Q: A methionine sits in a loop of the target, flanked by a glutamine and a glycine. What protein does it belong to?

A: An archaeal glutaredoxin-like protein of the YruB family, or possibly one domain of it. Every structure and binding effect discussed here is computed, not measured.

Q: These are the sequences.

Target: MTKEHKVSLYRTRSCIWCHKTAELFKEKGIKFKEVWVDQDHKAAQEMIKKSGQMGVPVIEIDGQIIVGYDVEAFKKLLKFN

Starting antibody Fv: VH: EVQLVESGGGLVQPGGSLRLSCAASEFNIDDYGISWVRQAPGKGLEWVSVILPGDVIRYADSVKGRFTISRDSSKNTLYLQMNSLRAEDTAVYYCARQDLGDSRMYWGQGTLVTVSS VL: DIQMTQPPSPLFASVGDRVTITCRASQSVFQFLAWYQQKPGKAPKLLIYKAFGLASGVPSRFSGSGSETEFTLTISSLQPDDFATYYCQQNKGGRYTFGQGTKVEIK

How are residues labelled?

A: H: and L: mark the antibody's heavy and light chains, each numbered sequentially. Residues without a prefix, such as that methionine, Met54, are the target's.

Q: What do H:Asp30Ser and L:Phe32Tyr do to the starting design?

A: Together they give a predicted loss. H:30 has no lasting contact either way. In CDR-L1, tyrosine keeps phenylalanine's packing against Gly55, Val56, Val67 and Gly68 and adds hydrogen bonds to the Val56 and Pro57 backbone. These contacts don't explain the loss.

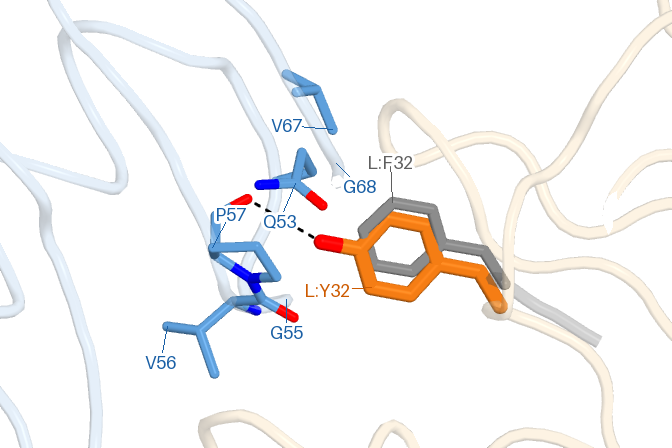
L:Phe32Tyr near Gly55, Val56, Pro57, Val67 and Gly68, with the old side chain gray, the new orange and target residues blue. The close-ups each come from a single predicted structure, whose polar contacts are dashed; the text goes by what most predictions agree on, which may be fewer bonds.

Q: What about H:Tyr32Arg?

A: Predicted binding is essentially unchanged. Both side chains only graze Met54 from CDR-H1, so the starting design stays.

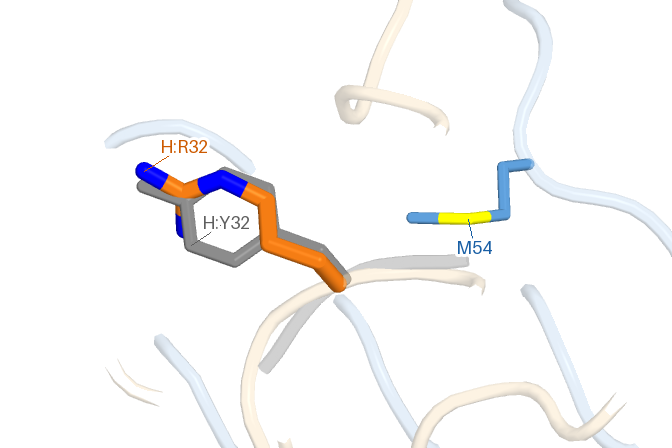
H:Tyr32Arg beside Met54.

Q: And H:Leu52Lys with L:Gly93Pro?

A: This mutant comes out far behind in the prediction, with no reliable placement on the target. H:Leu52 in CDR-H2 normally rests against Ile48, Gln53 and Met54, while L:Gly93 skims Gly52 and Gln53. Charge on a largely oily patch or a stiffened CDR-L3 could be responsible.

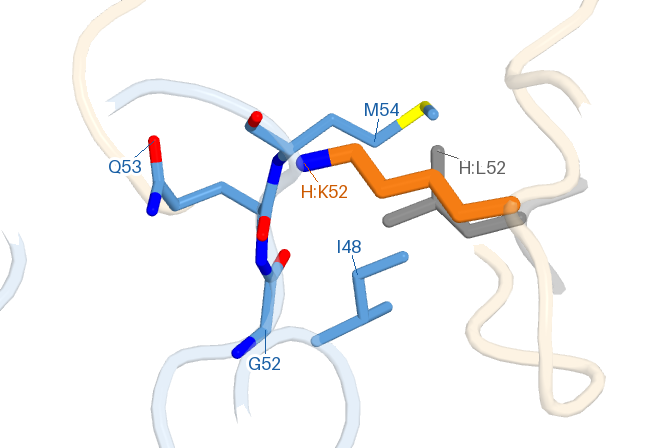
H:Leu52Lys near Ile48, Gln53 and Met54, with the mutant laid onto the earlier pose.

Q: How does H:Ser103Asn fare?

A: It is expected to help, and becomes the best design so far. Serine in CDR-H3 has no persistent contact, whereas the longer asparagine just reaches Gln53, Met54 and Gly55. Its amide may suit the loop's polar groups.

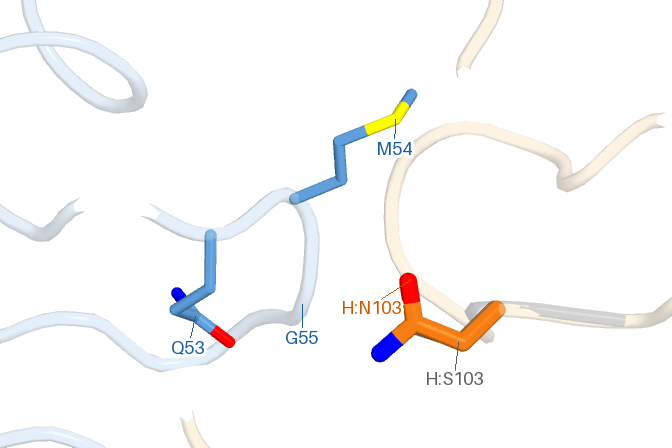
H:Ser103Asn beside Gln53, Met54 and Gly55.

Q: Building on that, what about H:Gly101Arg with L:Phe32Arg?

A: The predicted loss is large, and the complex cannot be modelled with confidence. H:Gly101 ordinarily makes backbone-to-backbone hydrogen bonds with Met54 and Val56, and L:Phe32 lies against the same loop. Either bulky, charged arginine might disrupt that close fit.

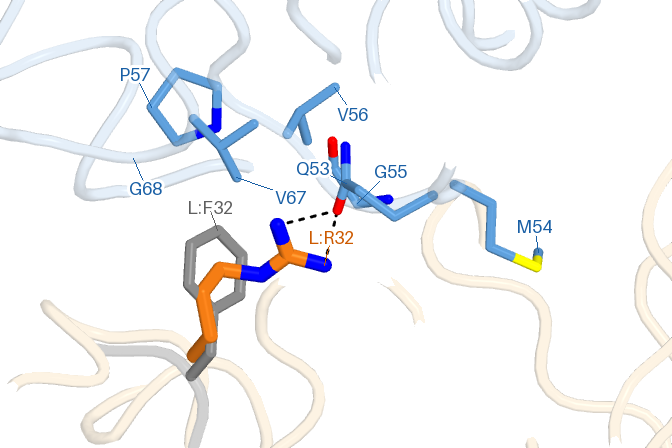
L:Phe32Arg near Gly55, Val56, Val67 and Gly68.

Q: And H:Arg58Leu with H:Leu100Trp?

A: Predicted binding is sharply reduced. Leucine cannot keep H:Arg58's hydrogen bond to the Gly52 backbone. Tryptophan at H:100 retains Ala44 and Met54 but trades Val37 for Ile48. H:Asn103 gains hydrogen bonds, yet the light chain loses packing on Val56, Gly68 and Asp70, suggesting that the antibody shifts.

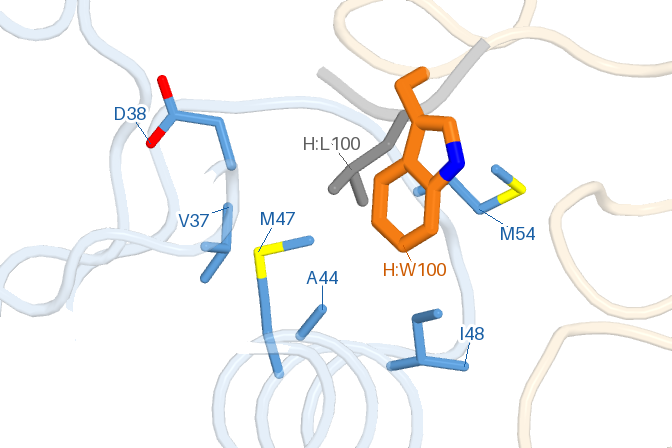
H:Leu100Trp among Val37, Ala44, Ile48 and Met54.

Q: What follows from L:Phe52Tyr with L:Gly94Ser?

A: The prediction stays about level. The CDR-L2 ring keeps Trp17 but loses Ile16. Serine hydrogen-bonds to the backbone of Gly52, which glycine only brushes, while H:Arg58 loses its bond there, perhaps an even exchange.

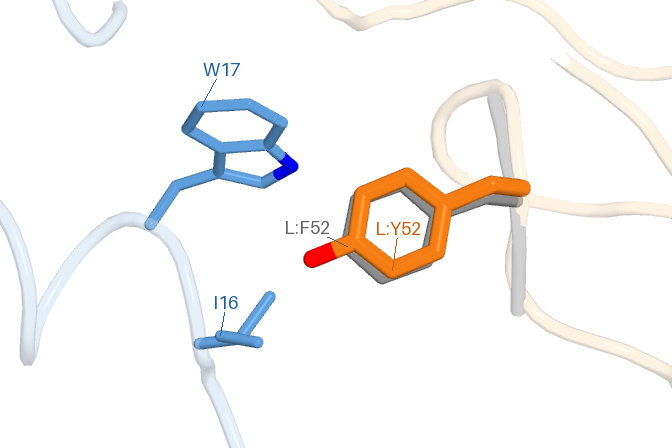
L:Phe52Tyr beside Ile16 and Trp17.

Q: And H:Asn103Thr with L:Asn91Tyr?

A: This mutant is predicted to bind much more weakly. Threonine packs against Met54 in place of asparagine's light contacts along the loop, and L:91, previously without stable contact, now grazes Gln53. Crowding is possible, but the contacts don't account for so large a drop.

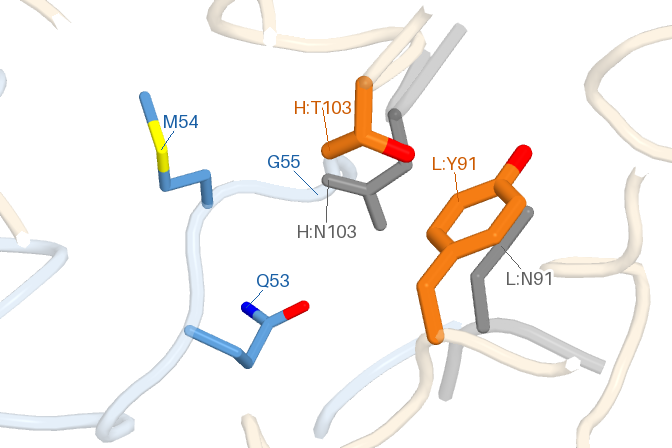
H:Asn103Thr and L:Asn91Tyr near Gln53, Met54 and Gly55.

Q: What about H:Gln98Glu with L:Lys92Tyr?

A: The pair comes out ahead in the prediction and joins H:Asn103 in the best design so far. Glancing contacts become packing, H:98 against Met54 and L:92 against Val67. H:Leu100 also gains Ile48, though L:Phe32 loses Val56. An aromatic ring plausibly suits valine better than a charged lysine does, but neither mutation is tested alone.

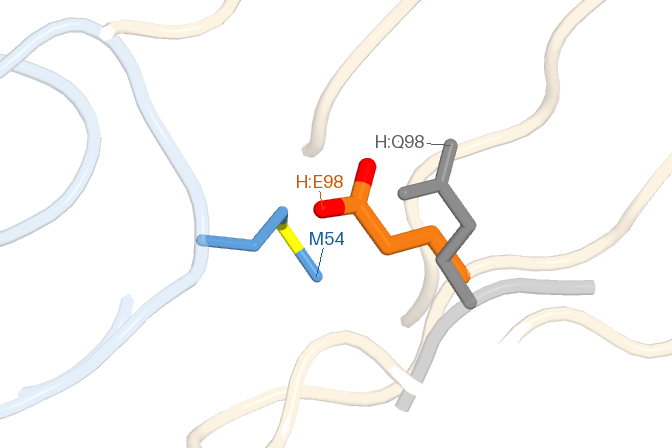
H:Gln98Glu beside Met54.

Q: From there, what do H:Arg58His and L:Tyr96Ser do?

A: There is no clear predicted gain or loss. Histidine preserves the hydrogen bond to Gly52 without arginine's packing, and L:96 has no lasting contact either way. H:Val56 picks up Ile48 and Gly52, while H:Leu100 gives up Ile48.

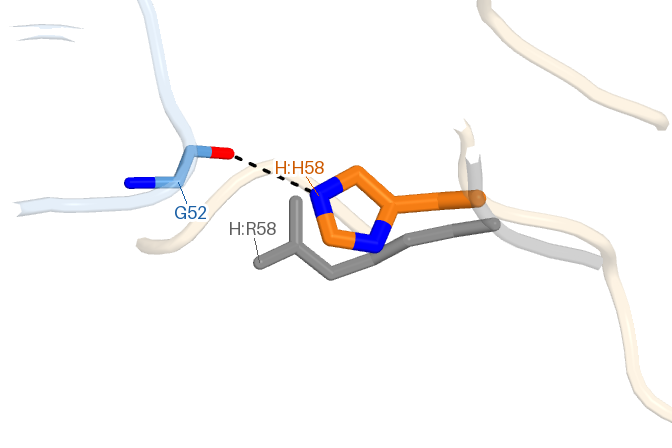
H:Arg58His beside Gly52.

Q: And H:Asp31Leu?

A: Predicted binding barely moves. Aspartate skims His41 and Met54, whereas leucine packs on His41, a contact that apparently adds little.

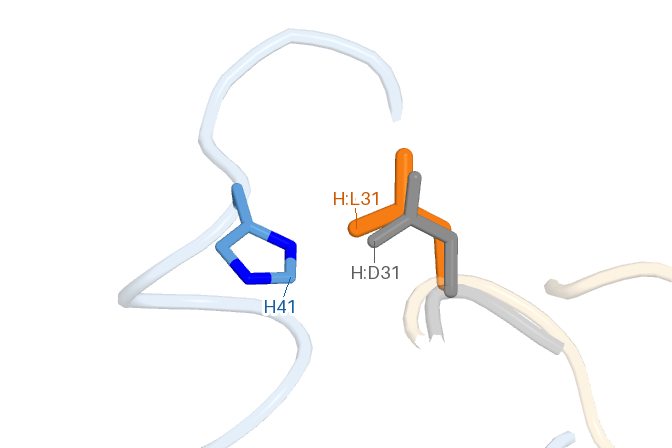
H:Asp31Leu beside His41.

Q: How about L:Gly94Asn?

A: It is expected to hurt. Glycine's faint contacts with Gly52 and Gln53 disappear, and asparagine forms no steady replacement. Since serine is tolerated in an earlier pair, this CDR-L3 position may favor small residues.

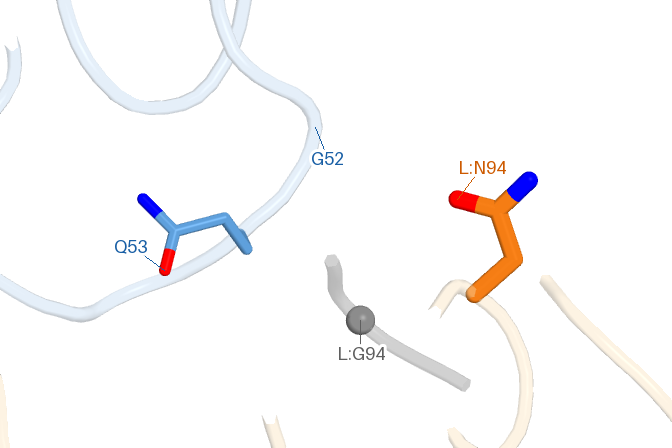
L:Gly94Asn near Gly52 and Gln53.

Q: And H:Asp31Ser with H:Gly101Ser?

A: The mutant falls behind in the prediction. H:31 still brushes His41, but H:Ser101 merely grazes Ser14, and the backbone bonds to Met54 and Val56 are gone. H:Pro53 and H:Glu98 lose Met54 and H:Leu100 loses Val37, although H:Val56 gains Ile48 and Gly52. Even a small side chain at H:101 may obstruct the backbone pairing.

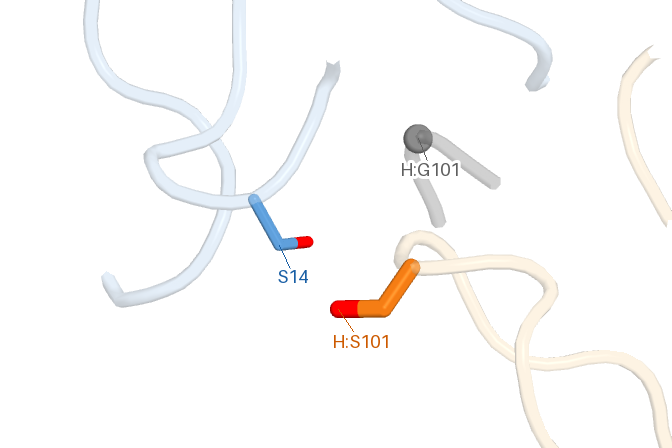
H:Gly101Ser near Ser14, with the old binder laid onto the new pose.

Q: What does L:Phe52Trp do?

A: It leaves predicted binding much the same. The larger ring keeps Trp17 and also reaches Lys20, so this position seems to accept various aromatics.

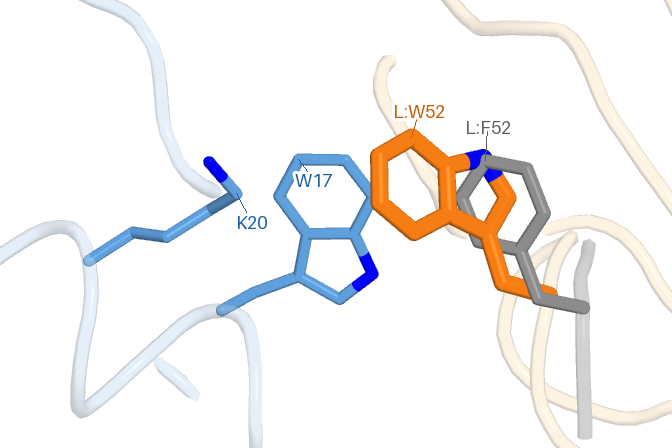
L:Phe52Trp beside Trp17 and Lys20.

Q: And L:Phe32Pro with L:Tyr92Met?

A: They bring a large predicted loss. Both rings that cover Val67 are gone: proline only skims Val56, and methionine hardly reaches Val67. L:Phe30 and L:Gln31 find new contacts, but L:Gln31 leaves Trp17, H:Leu100 leaves Ile48, and H:Gly101 loses its bond to Val56.

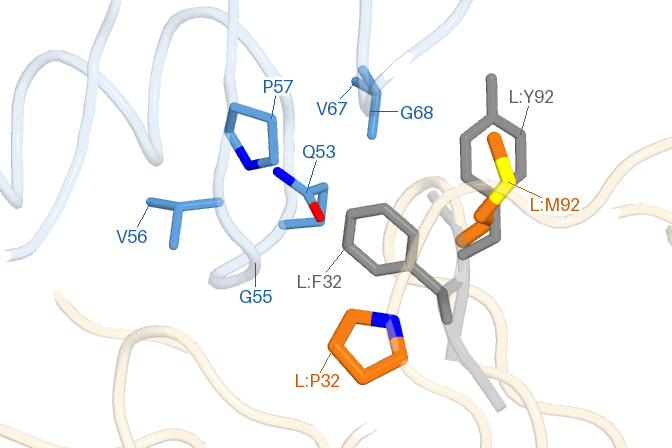
L:Phe32Pro and L:Tyr92Met near Gly55, Val56, Val67 and Gly68.

Q: What about H:Pro53Val?

A: The prediction is effectively a tie. Valine, also compact and nonpolar, keeps proline's packing on Ile48 and Met54 and adds Gln45.

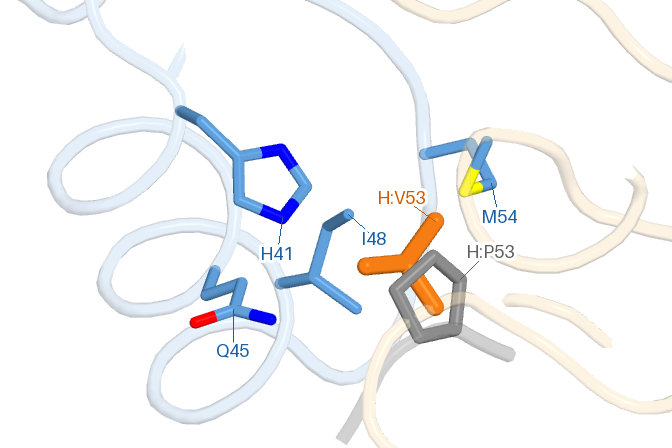
H:Pro53Val near Gln45, Ile48 and Met54.

Q: And L:Phe32Leu?

A: Predicted binding is greatly reduced. Phenylalanine covers Gly55, Val67 and Gly68, but leucine only grazes Val67, and H:Leu100 loses Ile48. Glycines leave the backbone exposed, and a flat ring probably fits that surface better than a branched side chain.

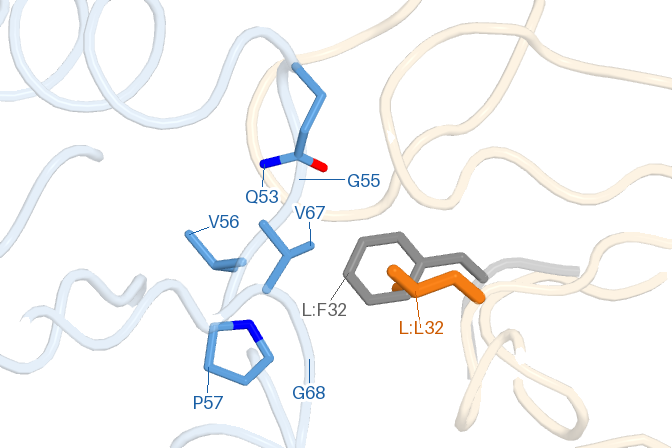
L:Phe32Leu near Gly55, Val67 and Gly68.

Q: Which design is best overall?

A: The one carrying H:Ser103Asn, H:Gln98Glu and L:Lys92Tyr. It is predicted to bind far more tightly than the start, with a confidently modelled interface.

Final design: VH: EVQLVESGGGLVQPGGSLRLSCAASEFNIDDYGISWVRQAPGKGLEWVSVILPGDVIRYADSVKGRFTISRDSSKNTLYLQMNSLRAEDTAVYYCAREDLGDNRMYWGQGTLVTVSS VL: DIQMTQPPSPLFASVGDRVTITCRASQSVFQFLAWYQQKPGKAPKLLIYKAFGLASGVPSRFSGSGSETEFTLTISSLQPDDFATYYCQQNYGGRYTFGQGTKVEIK

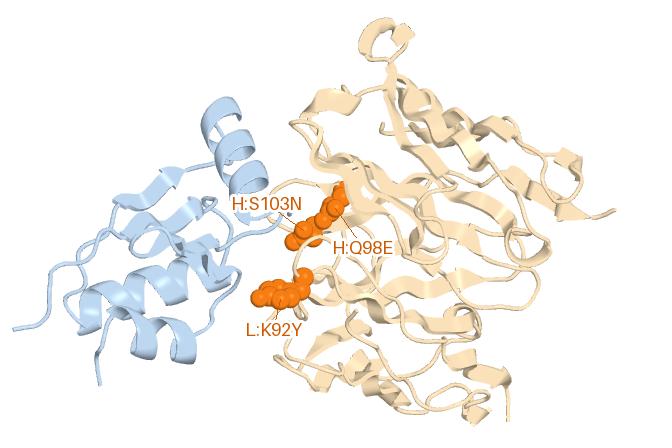
The final complex, with the target pale blue, the binder pale orange and the changed side chains as orange spheres.

Q: What does this target want from a binder?

A: The predictions favor enclosing Met54 and neighboring Ile48 with nonpolar side chains: H:Leu52, H:Leu100 and proline or valine at H:53. Alongside them, they favor H:Glu98, H:Asn103 and a glycine at H:101 that pairs with the loop's backbone. H:Arg58 or histidine there bonds to Gly52, while L:Lys50 and L:Gln31 bond to the backbone of Val56 and Tyr69.

They also favor aromatic rings: L:Phe32 over Gly55, Val67 and Gly68, L:Tyr92 on Val67, L:Phe30 on Asp70, and an aromatic at L:52 against Trp17.

The clearest things to avoid are leucine at L:32 and asparagine at L:94. Paired mutations also caution against other replacements of L:Phe32, any side chain at H:101, charge at H:52 and extra bulk at H:100. Added contacts at the rim, with His41, Lys20 or Gln45, bring no clear predicted gain.